Two neighbouring phenylalanines, directly preceded by an arginine, were the most distinctive feature of the site studied here. They lie on a loop of a NUDIX hydrolase from Streptomycetaceae, in a region that also offers several positive charges and exposed backbone. The binder was a 68-residue minibinder. Structures and binding outcomes alike were computed, not measured, and any of them could be mistaken.

Target sequence: MTNTAEVSKGYTRDCWPMASGVLIMDRDEKVLLVHPNYHKDRWLFPGGGLESAQQDTPQRAAAREVAEELGVALPVGRMLVSDWVMKDGRFFEELVFVFDGGVVDEKTKEKFQTPDGELRGWAFLHPDEAAARLAPPDARRLQGALAAKKSGVPVYLEHGRPAPEQVIGLVP

Starting binder: GKTMDELFDELKAEVEKFPDSKKLKAVHEPAMGLHQHSHYKKPTEAQIKEAEELLALAKKLAAEEAKK

Here is the predicted structure of the unmutated complex.
Amino acid sequence: MTNTAEVSKGYTRDCWPMASGVLIMDRDEKVLLVHPNYHKDRWLFPGGGLESAQQDTPQRAAAREVAEELGVALPVGRMLVSDWVMKDGRFFEELVFVFDGGVVDEKTKEKFQTPDGELRGWAFLHPDEAAARLAPPDARRLQGALAAKKSGVPVYLEHGRPAPEQVIGLVP
Amino acid sequence: GKTMDELFDELKAEVEKFPDSKKLKAVHEPAMGLHQHSHYKKPTEAQIKEAEELLALAKKLAAEEAKK
């Protein structure tokens, strides 16, 4: 796949997929991860890809996925992270968001159901344990989301890392 | 049966044997698309079948490359 746009033609633009995850924590500062039943070992944030048929915005996709995956209606607040996933031999480029799903109590955890039947399980984990279950770029995204929640300032990441200042050189 | 993740990991291992092969790259990219789609969504039986076919092709192409 190439990300080339022929702007001089005026009629096409490159498109990239988007997904949204949700940072949900408990009162012990543990982070919620889910384990889809179609992955043997991969854990993820609650979330999924945006669906145009659902008329998703990134935030609506986050809220919809929580309802679908966990069977509860949780408020989904502000964006914590936008993360440009770089092509890396496993994935094509994608823009991933993480939204603040707030802090849940034990009564809310008791309401969790997996109504769509796609989860093997879920767990609230201390951040270090959660990072260990995530692929390295996703673990860096978690660290960015936690930092943005604490600071109140959202972060832009590339492959889970802070992006440096860019200067594009001119060709003489 | 194998999961999409397992099929893709096997396919990627075949591709990595010959990283400069254009033929293996042409198999690798459609497989990446199936794998990426299944990251967030359970793959359909048709998608699993397509991944199985791509893996079989990758094995054939890698075997051919090894004879060169």

In the starting model, two helices and the loop after them formed the interface. Helix 1 placed Asp5, Glu6, Phe8, Asp9 and Lys12 near the target's His39, Lys40, Arg42, Gly89 and Arg90. Helix 2 ran along target residues 87 to 92, and binder loop residues 39 to 43 lay mainly against the target's Tyr38, His39, Arg42 and Leu44. Each round below was compared with the baseline, meaning the best design up to that point.

## Round 1: Gln36Arg

Gln36Arg and its predicted consequence for complex formation with the target: a loss. The starting design remained the baseline. Gln36, on helix 2, had lain against the target's Phe91 and Phe92 and hydrogen-bonded to the backbone of Phe92. Arg36 kept that hydrogen bond and the Phe91 contact, and added a salt bridge with the target's Glu94, but gave up its packing against Phe92. Elsewhere, binder Phe8 lost its contact with the target's Arg90. The new charge pair may not have repaid the cost of burying part of a large, charged side chain beside aromatic residues.

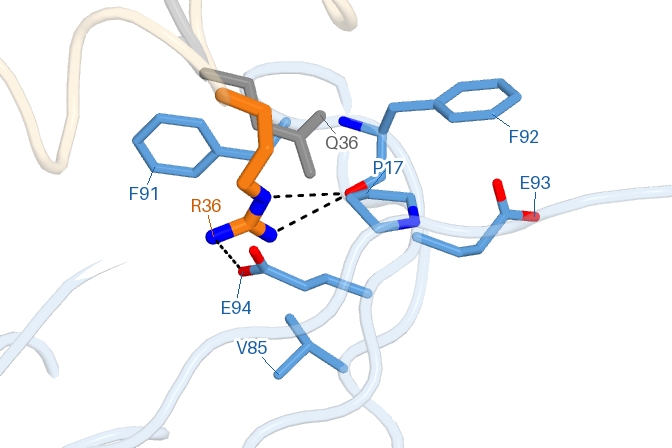
Gln36Arg near the target's Phe91, Phe92 and Glu94, with the old side chain in gray, the new one in orange and target residues in blue. In every panel, a dashed line is a polar contact in that particular model; the description keeps to bonds found in a majority of the models.

## Round 2: Glu29Asp + Gln36Arg

As far as binding the target goes, Glu29Asp + Gln36Arg was predicted to be strongly detrimental, and the baseline stayed as it was. Both positions are on helix 2. Glu29 had formed a salt bridge with the target's Lys87 and touched Phe92, while Gln36 had made the Phe91 and Phe92 contacts described above. The model gave no reliable placement for either new side chain, so their contacts cannot be read. Aspartate keeps the negative charge but is shorter, which may have weakened its reach to Lys87. Gln36Arg was already unfavorable alone; Glu29Asp was not tested alone, so its share is unknown.

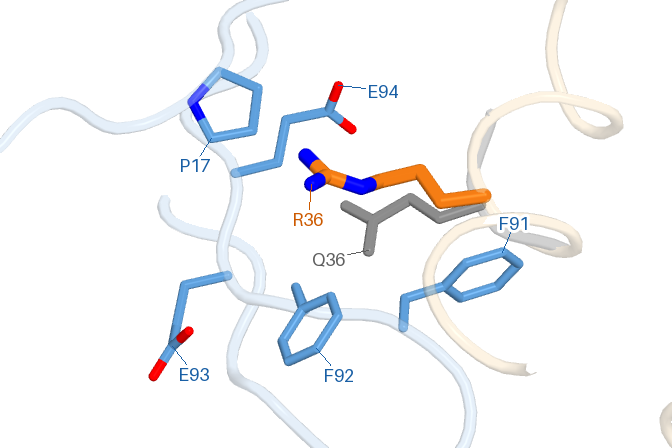
Gln36Arg as modelled in the double substitution, with the target's Phe91, Phe92 and Glu94.

## Round 3: His39Leu

With His39Leu, binding came out stronger than for the baseline in the prediction, and the substitution was carried forward. Binder residue 39 is in the loop after helix 2. Both histidine and leucine packed against the target's Arg42, Leu44 and Phe91, and the backbone at this position kept its hydrogen bond to the target's His39. Two contacts disappeared elsewhere: Met32 with Lys87, and the hydrogen bond from binder His35 to the backbone of Arg90. The gain therefore did not come from a larger number of contacts. Leucine's nonpolar side chain probably suited the surroundings of Leu44 and Phe91 better than the more polar histidine.

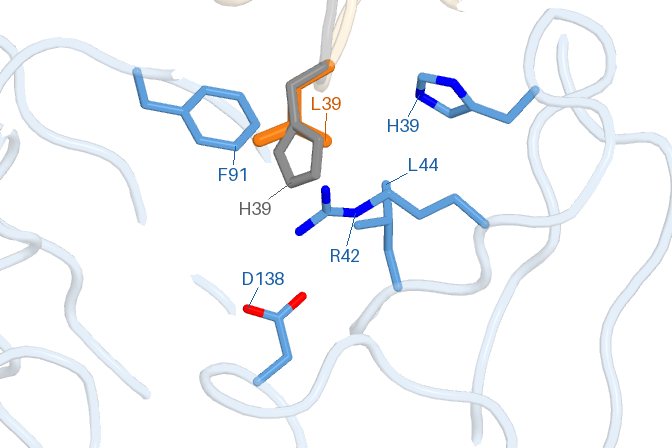
His39Leu beside the target's Arg42, Leu44 and Phe91.

## Round 4: Phe8Ile

Phe8Ile and its predicted consequence for complex formation with the target: a loss. The baseline, now containing Leu39, was retained. Phe8, on helix 1, had rested against the target's Arg90, whereas Ile8 made only marginal contact with it. Met32 regained Lys87 and His35 regained its hydrogen bond to the Arg90 backbone, but Glu29 lost its salt bridge with Lys87 and Met32 lost Phe91. Isoleucine is smaller than phenylalanine and lacks its aromatic ring, which probably left Arg90 less well covered.

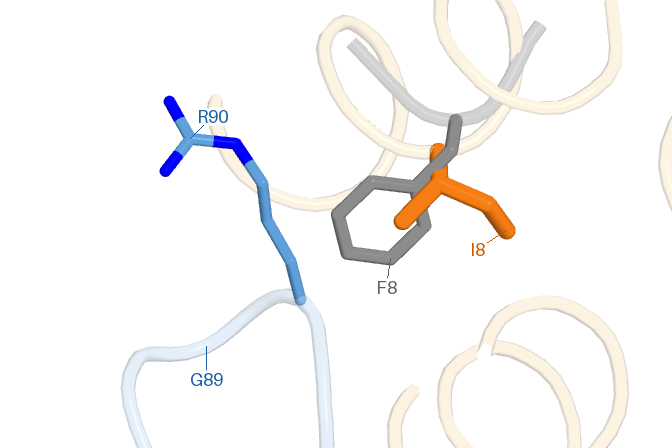
Phe8Ile near the target's Gly89 and Arg90.

## Round 5: Met32Lys

As far as binding the target goes, Met32Lys was predicted to be strongly detrimental, and it was not kept. Met32, on helix 2, had packed against the target's Gly89, Arg90, Phe91 and Phe92. Lys32 still touched all four and added a hydrogen bond to the backbone of Asp88. Gln36 and Tyr40 also gained hydrogen bonds to Glu94. Against this, His35 lost Phe91, and Leu39 lost both Leu44 and its backbone hydrogen bond to the target's His39. A likely reason is that lysine brought a positive charge into a partly aromatic surface that already held the target's Lys87 and Arg90.

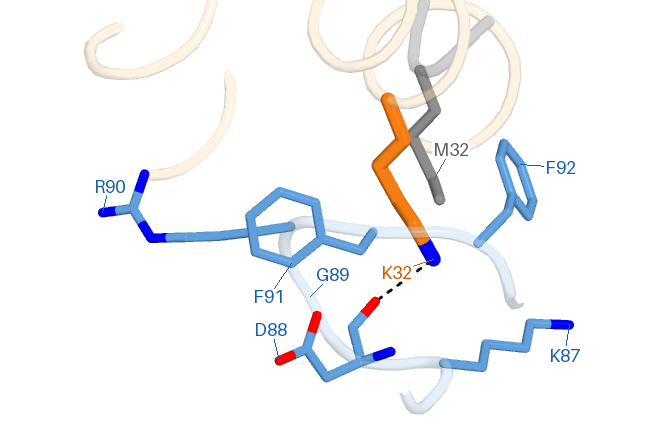
Met32Lys among the target's Asp88, Gly89, Arg90, Phe91 and Phe92.

## Round 6: Leu39Ser + Tyr40Asn

With Leu39Ser + Tyr40Asn, predicted binding came out far weaker than for the baseline, which did not change. These neighbours sit in the binder's loop. Leu39 had covered the target's Arg42, Leu44 and Phe91, while Tyr40 had packed against Ala19 and Gly48; their backbones had bonded to the target's His39 and Tyr38 respectively. Neither replacement was placed with confidence. Both are smaller and more polar than Leu39 and Tyr40, so a loss of nonpolar contact is the probable cause, but the round cannot divide the damage between them.

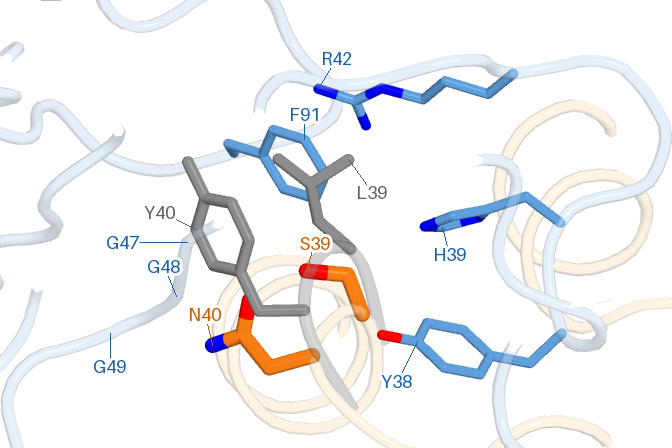
Leu39Ser + Tyr40Asn near the target's Tyr38, His39, Arg42, Gly48 and Phe91.

## Round 7: Lys41Leu

Lys41Leu and its predicted consequence for complex formation with the target: a large loss. The baseline stood. Lys41, in the loop, had formed a salt bridge with the target's Glu51, and its backbone had hydrogen-bonded to Tyr38. Leu41 retained the backbone bond but, being uncharged, could not keep the salt bridge. Met32 gained contact with Lys87 and Tyr40 with Leu44, and Lys12 no longer sat close to the like-charged Arg90. The missing charge pair is the most plausible reason for the loss, though it may not account for its full size.

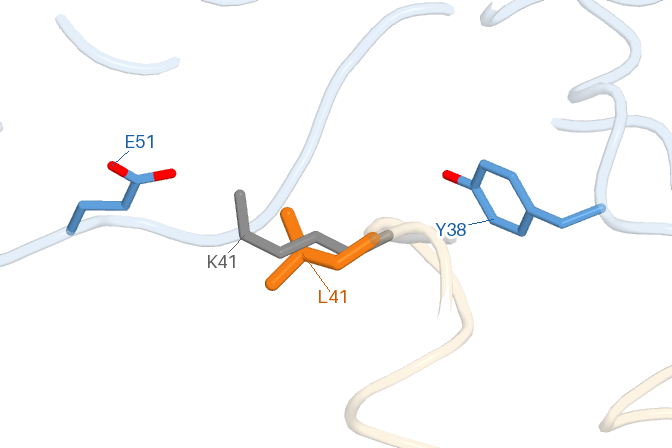
Lys41Leu near the target's Tyr38 and Glu51.

## Round 8: Glu29Arg

As far as binding the target goes, Glu29Arg was predicted to be strongly detrimental, and the baseline was left unaltered. Glu29, on helix 2, had paired with the target's Lys87 and packed against Phe92. Arg29 had no dependable modelled position, so no replacement contacts can be described. The substitution turned an attractive charge pairing into a probable repulsion, since arginine and Lys87 are both positively charged.

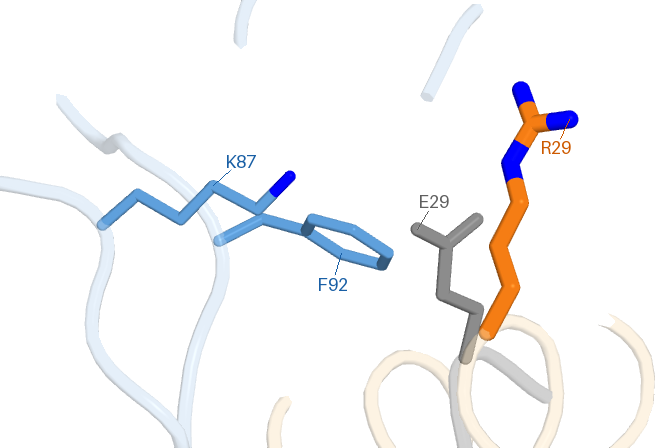
Glu29Arg near the target's Lys87 and Phe92.

## Round 9: Gln36Lys + Leu39Tyr

With Gln36Lys + Leu39Tyr, predicted binding came out far weaker than for the baseline, and neither substitution was kept. On helix 2, Lys36 formed a salt bridge with the target's Glu94 and stayed against Phe91, but lost both its packing and its hydrogen bond at Phe92. In the loop, Tyr39 preserved every contact of Leu39 and added packing against the target's His39. Elsewhere, Met32, His35 and Tyr40 gained contacts, while Phe8 lost Arg90 and Glu29 lost Phe92. The contacts do not clearly explain so large a drop, and the two substitutions were not separated.

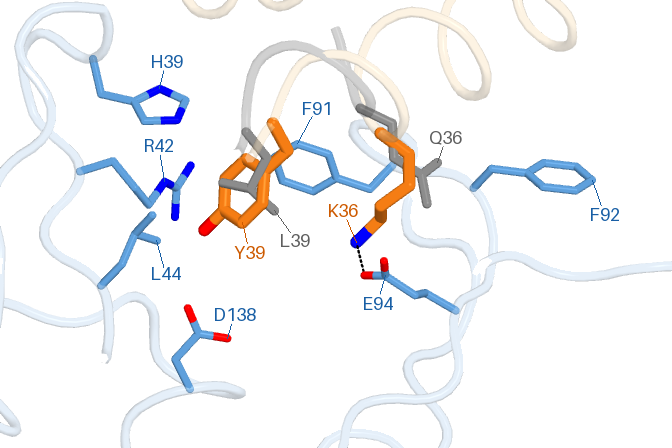
Gln36Lys + Leu39Tyr near the target's His39, Arg42, Leu44, Phe91, Phe92 and Glu94.

## Round 10: His35Asn

His35Asn and its predicted consequence for complex formation with the target: a gain. Asn35 joined Leu39 in the baseline. His35, on helix 2, had been packed against the target's Phe91. Asn35 gave up that contact and instead hydrogen-bonded to the backbone of Arg90, while Met32 regained Lys87. Asparagine is smaller than histidine and may have been easier to accommodate here, with the hydrogen bond as a possible further benefit.

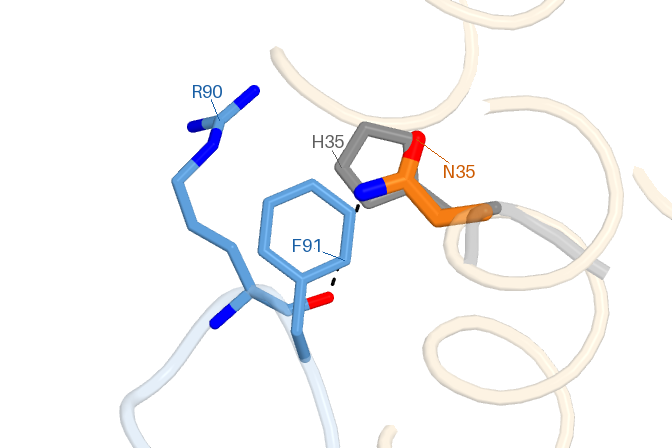
His35Asn near the target's Arg90 and Phe91.

## Round 11: Lys12Tyr

As far as binding the target goes, Lys12Tyr was predicted to be beneficial, and it entered the baseline. Lys12, on helix 1, had packed against the target's Gly89 and Arg90 while holding its positive charge close to that of Arg90. Tyr12 kept both packing contacts without the like charge. Asn35 also gained contact with Phe91, although Leu39 lost Leu44. Relief of charge repulsion at Arg90 is the likeliest reason for the improvement.

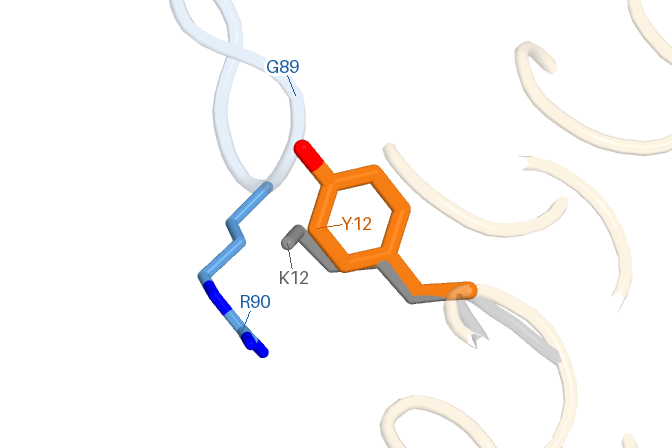
Lys12Tyr beside the target's Gly89 and Arg90.

## Round 12: Leu39Ile

With Leu39Ile, predicted binding came out far weaker than for the baseline, so Leu39 was retained. In the loop, Ile39 kept the backbone hydrogen bond to the target's His39 and the packing against Phe91, but lost Arg42. Leucine and isoleucine are equally nonpolar in broad terms and differ in shape, so shape probably mattered here as well as polarity. One lost contact hardly explains the size of the effect.

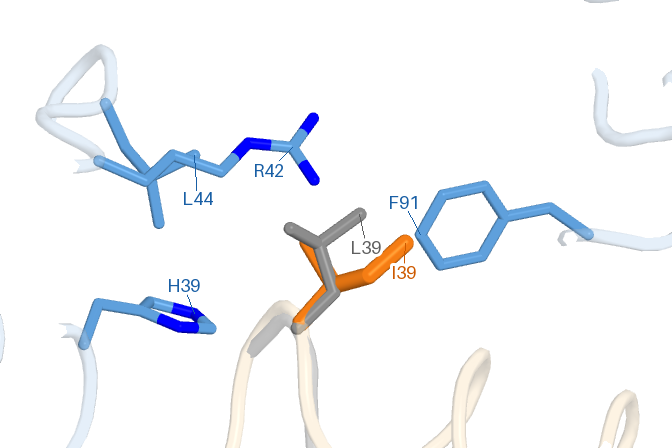
Leu39Ile near the target's His39, Arg42, Leu44 and Phe91.

## Round 13: Gln36Ser + His37Asn

Gln36Ser + His37Asn and its predicted consequence for complex formation with the target: a gain. Both substitutions passed into the baseline. At the end of helix 2, Ser36 kept the hydrogen bond to the backbone of Phe92 but gave up Gln36's packing against Phe91 and Phe92. Residue 37 had no lasting contact with the target before or after. Elsewhere, Asp5 gained a hydrogen bond to the backbone of the target's Lys40, Glu6 packed against Lys40, and Tyr40 hydrogen-bonded to Glu94; Ser38 lost a backbone bond to the target's His39. The contacts gained at a distance may have helped, but the round does not show which substitution was responsible.

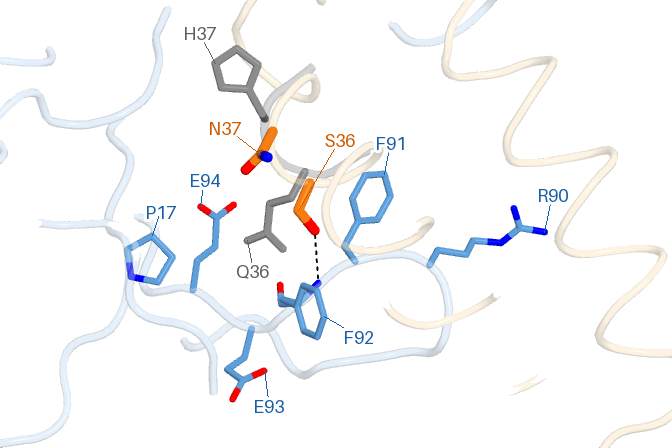
Gln36Ser + His37Asn near the target's Phe91, Phe92 and Glu94.

## Round 14: Asn35Val + Lys42Pro

As far as binding the target goes, Asn35Val + Lys42Pro was predicted to be neutral, and the baseline was kept. On helix 2, Val35 lost the hydrogen bond to the Arg90 backbone but packed against both Arg90 and Phe91. In the loop, Pro42 held on to Tyr38 and added Glu118. Asp5 gained a salt bridge with Arg90 but lost its contacts with the target's His39 and Lys40, and Tyr12 lost Arg90. Nonpolar packing by valine may have offset the lost hydrogen bond, though effects at the two positions could also have cancelled.

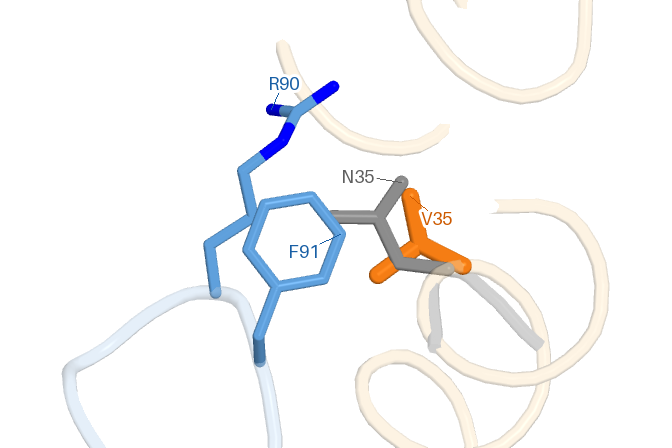
Asn35Val, modelled together with Lys42Pro, near the target's Arg90 and Phe91.

## Round 15: Phe8Tyr

With Phe8Tyr, predicted binding came out weaker than for the baseline, and Phe8 stayed. On helix 1, Tyr8 kept the packing against the target's Arg90 and even added a hydrogen bond to the backbone of Gly89. The contacts therefore do not explain the loss. The added polar hydroxyl may have carried a cost that the new bond did not recover.

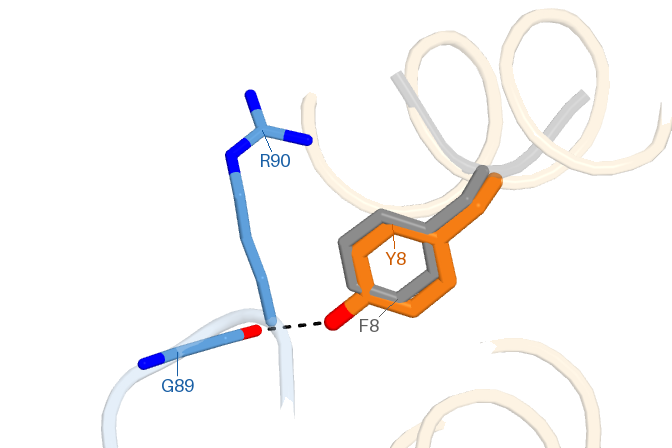
Phe8Tyr near the target's Gly89 and Arg90.

## Round 16: Met32Ile

Met32Ile and its predicted consequence for complex formation with the target: no clear difference. Met32 was retained. Ile32, on helix 2, still packed against the target's Gly89, Arg90, Phe91 and Phe92, and lost only Lys87. Both side chains are nonpolar, which probably explains why one could stand in for the other.

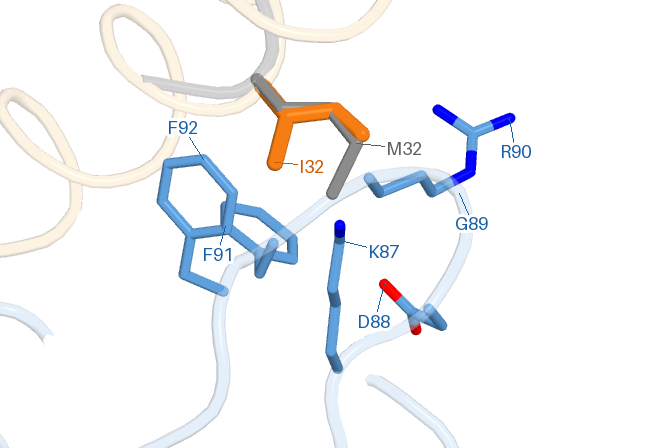
Met32Ile among the target's Lys87, Gly89, Arg90, Phe91 and Phe92.

## The final design

The best design was the one reached in round 13. It carried Lys12Tyr, His35Asn, Gln36Ser, His37Asn and His39Leu, and was predicted to bind far more strongly than the starting design.

Final binder: GKTMDELFDELYAEVEKFPDSKKLKAVHEPAMGLNSNSLYKKPTEAQIKEAEELLALAKKLAAEEAKK

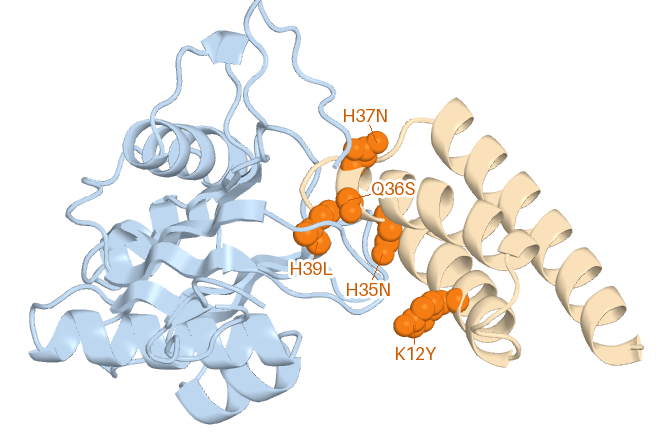
The whole final complex, with the target in pale blue, the binder in pale orange and the side chains that differ from the start as orange spheres.

## What this target wants from a binder

The predictions favored a nonpolar side chain at binder position 32, over the target's Gly89 to Phe92: methionine and isoleucine were about equal, and lysine was far worse. Position 39 was more exacting. Leucine improved on histidine, and isoleucine was far worse; serine and tyrosine also fared badly, but only alongside other substitutions.

Around the target's Arg90, the predictions favored phenylalanine at position 8 over both isoleucine and tyrosine, and tyrosine at position 12 over lysine. Asparagine was preferred to histidine at position 35. Valine may also be tolerated there, though it was tested only together with Lys42Pro.

Charge needed care. Glutamate at position 29 suited the target's Lys87, and arginine there was far worse. Lysine at position 41 was strongly preferred to leucine, probably for its pairing with Glu51. At position 36, arginine was unfavorable despite reaching Glu94, and lysine appeared only in a losing pair. Serine, which kept the hydrogen bond to the Phe92 backbone, was part of a winning pair, so its own value remains uncertain.

Asp5, Glu6, Asp9 and His28 also contacted the target in the final model but were never varied, and Tyr40 was changed only together with Leu39. Keeping them is the cautious choice. Overall, the predictions favored nonpolar contact at positions 8, 32 and 39, negative charge facing the target's lysines and arginines, and small polar groups where backbone is exposed. They disfavored new positive charge on helix 2 near Lys87 and Arg90, even where it brought an extra hydrogen bond or salt bridge.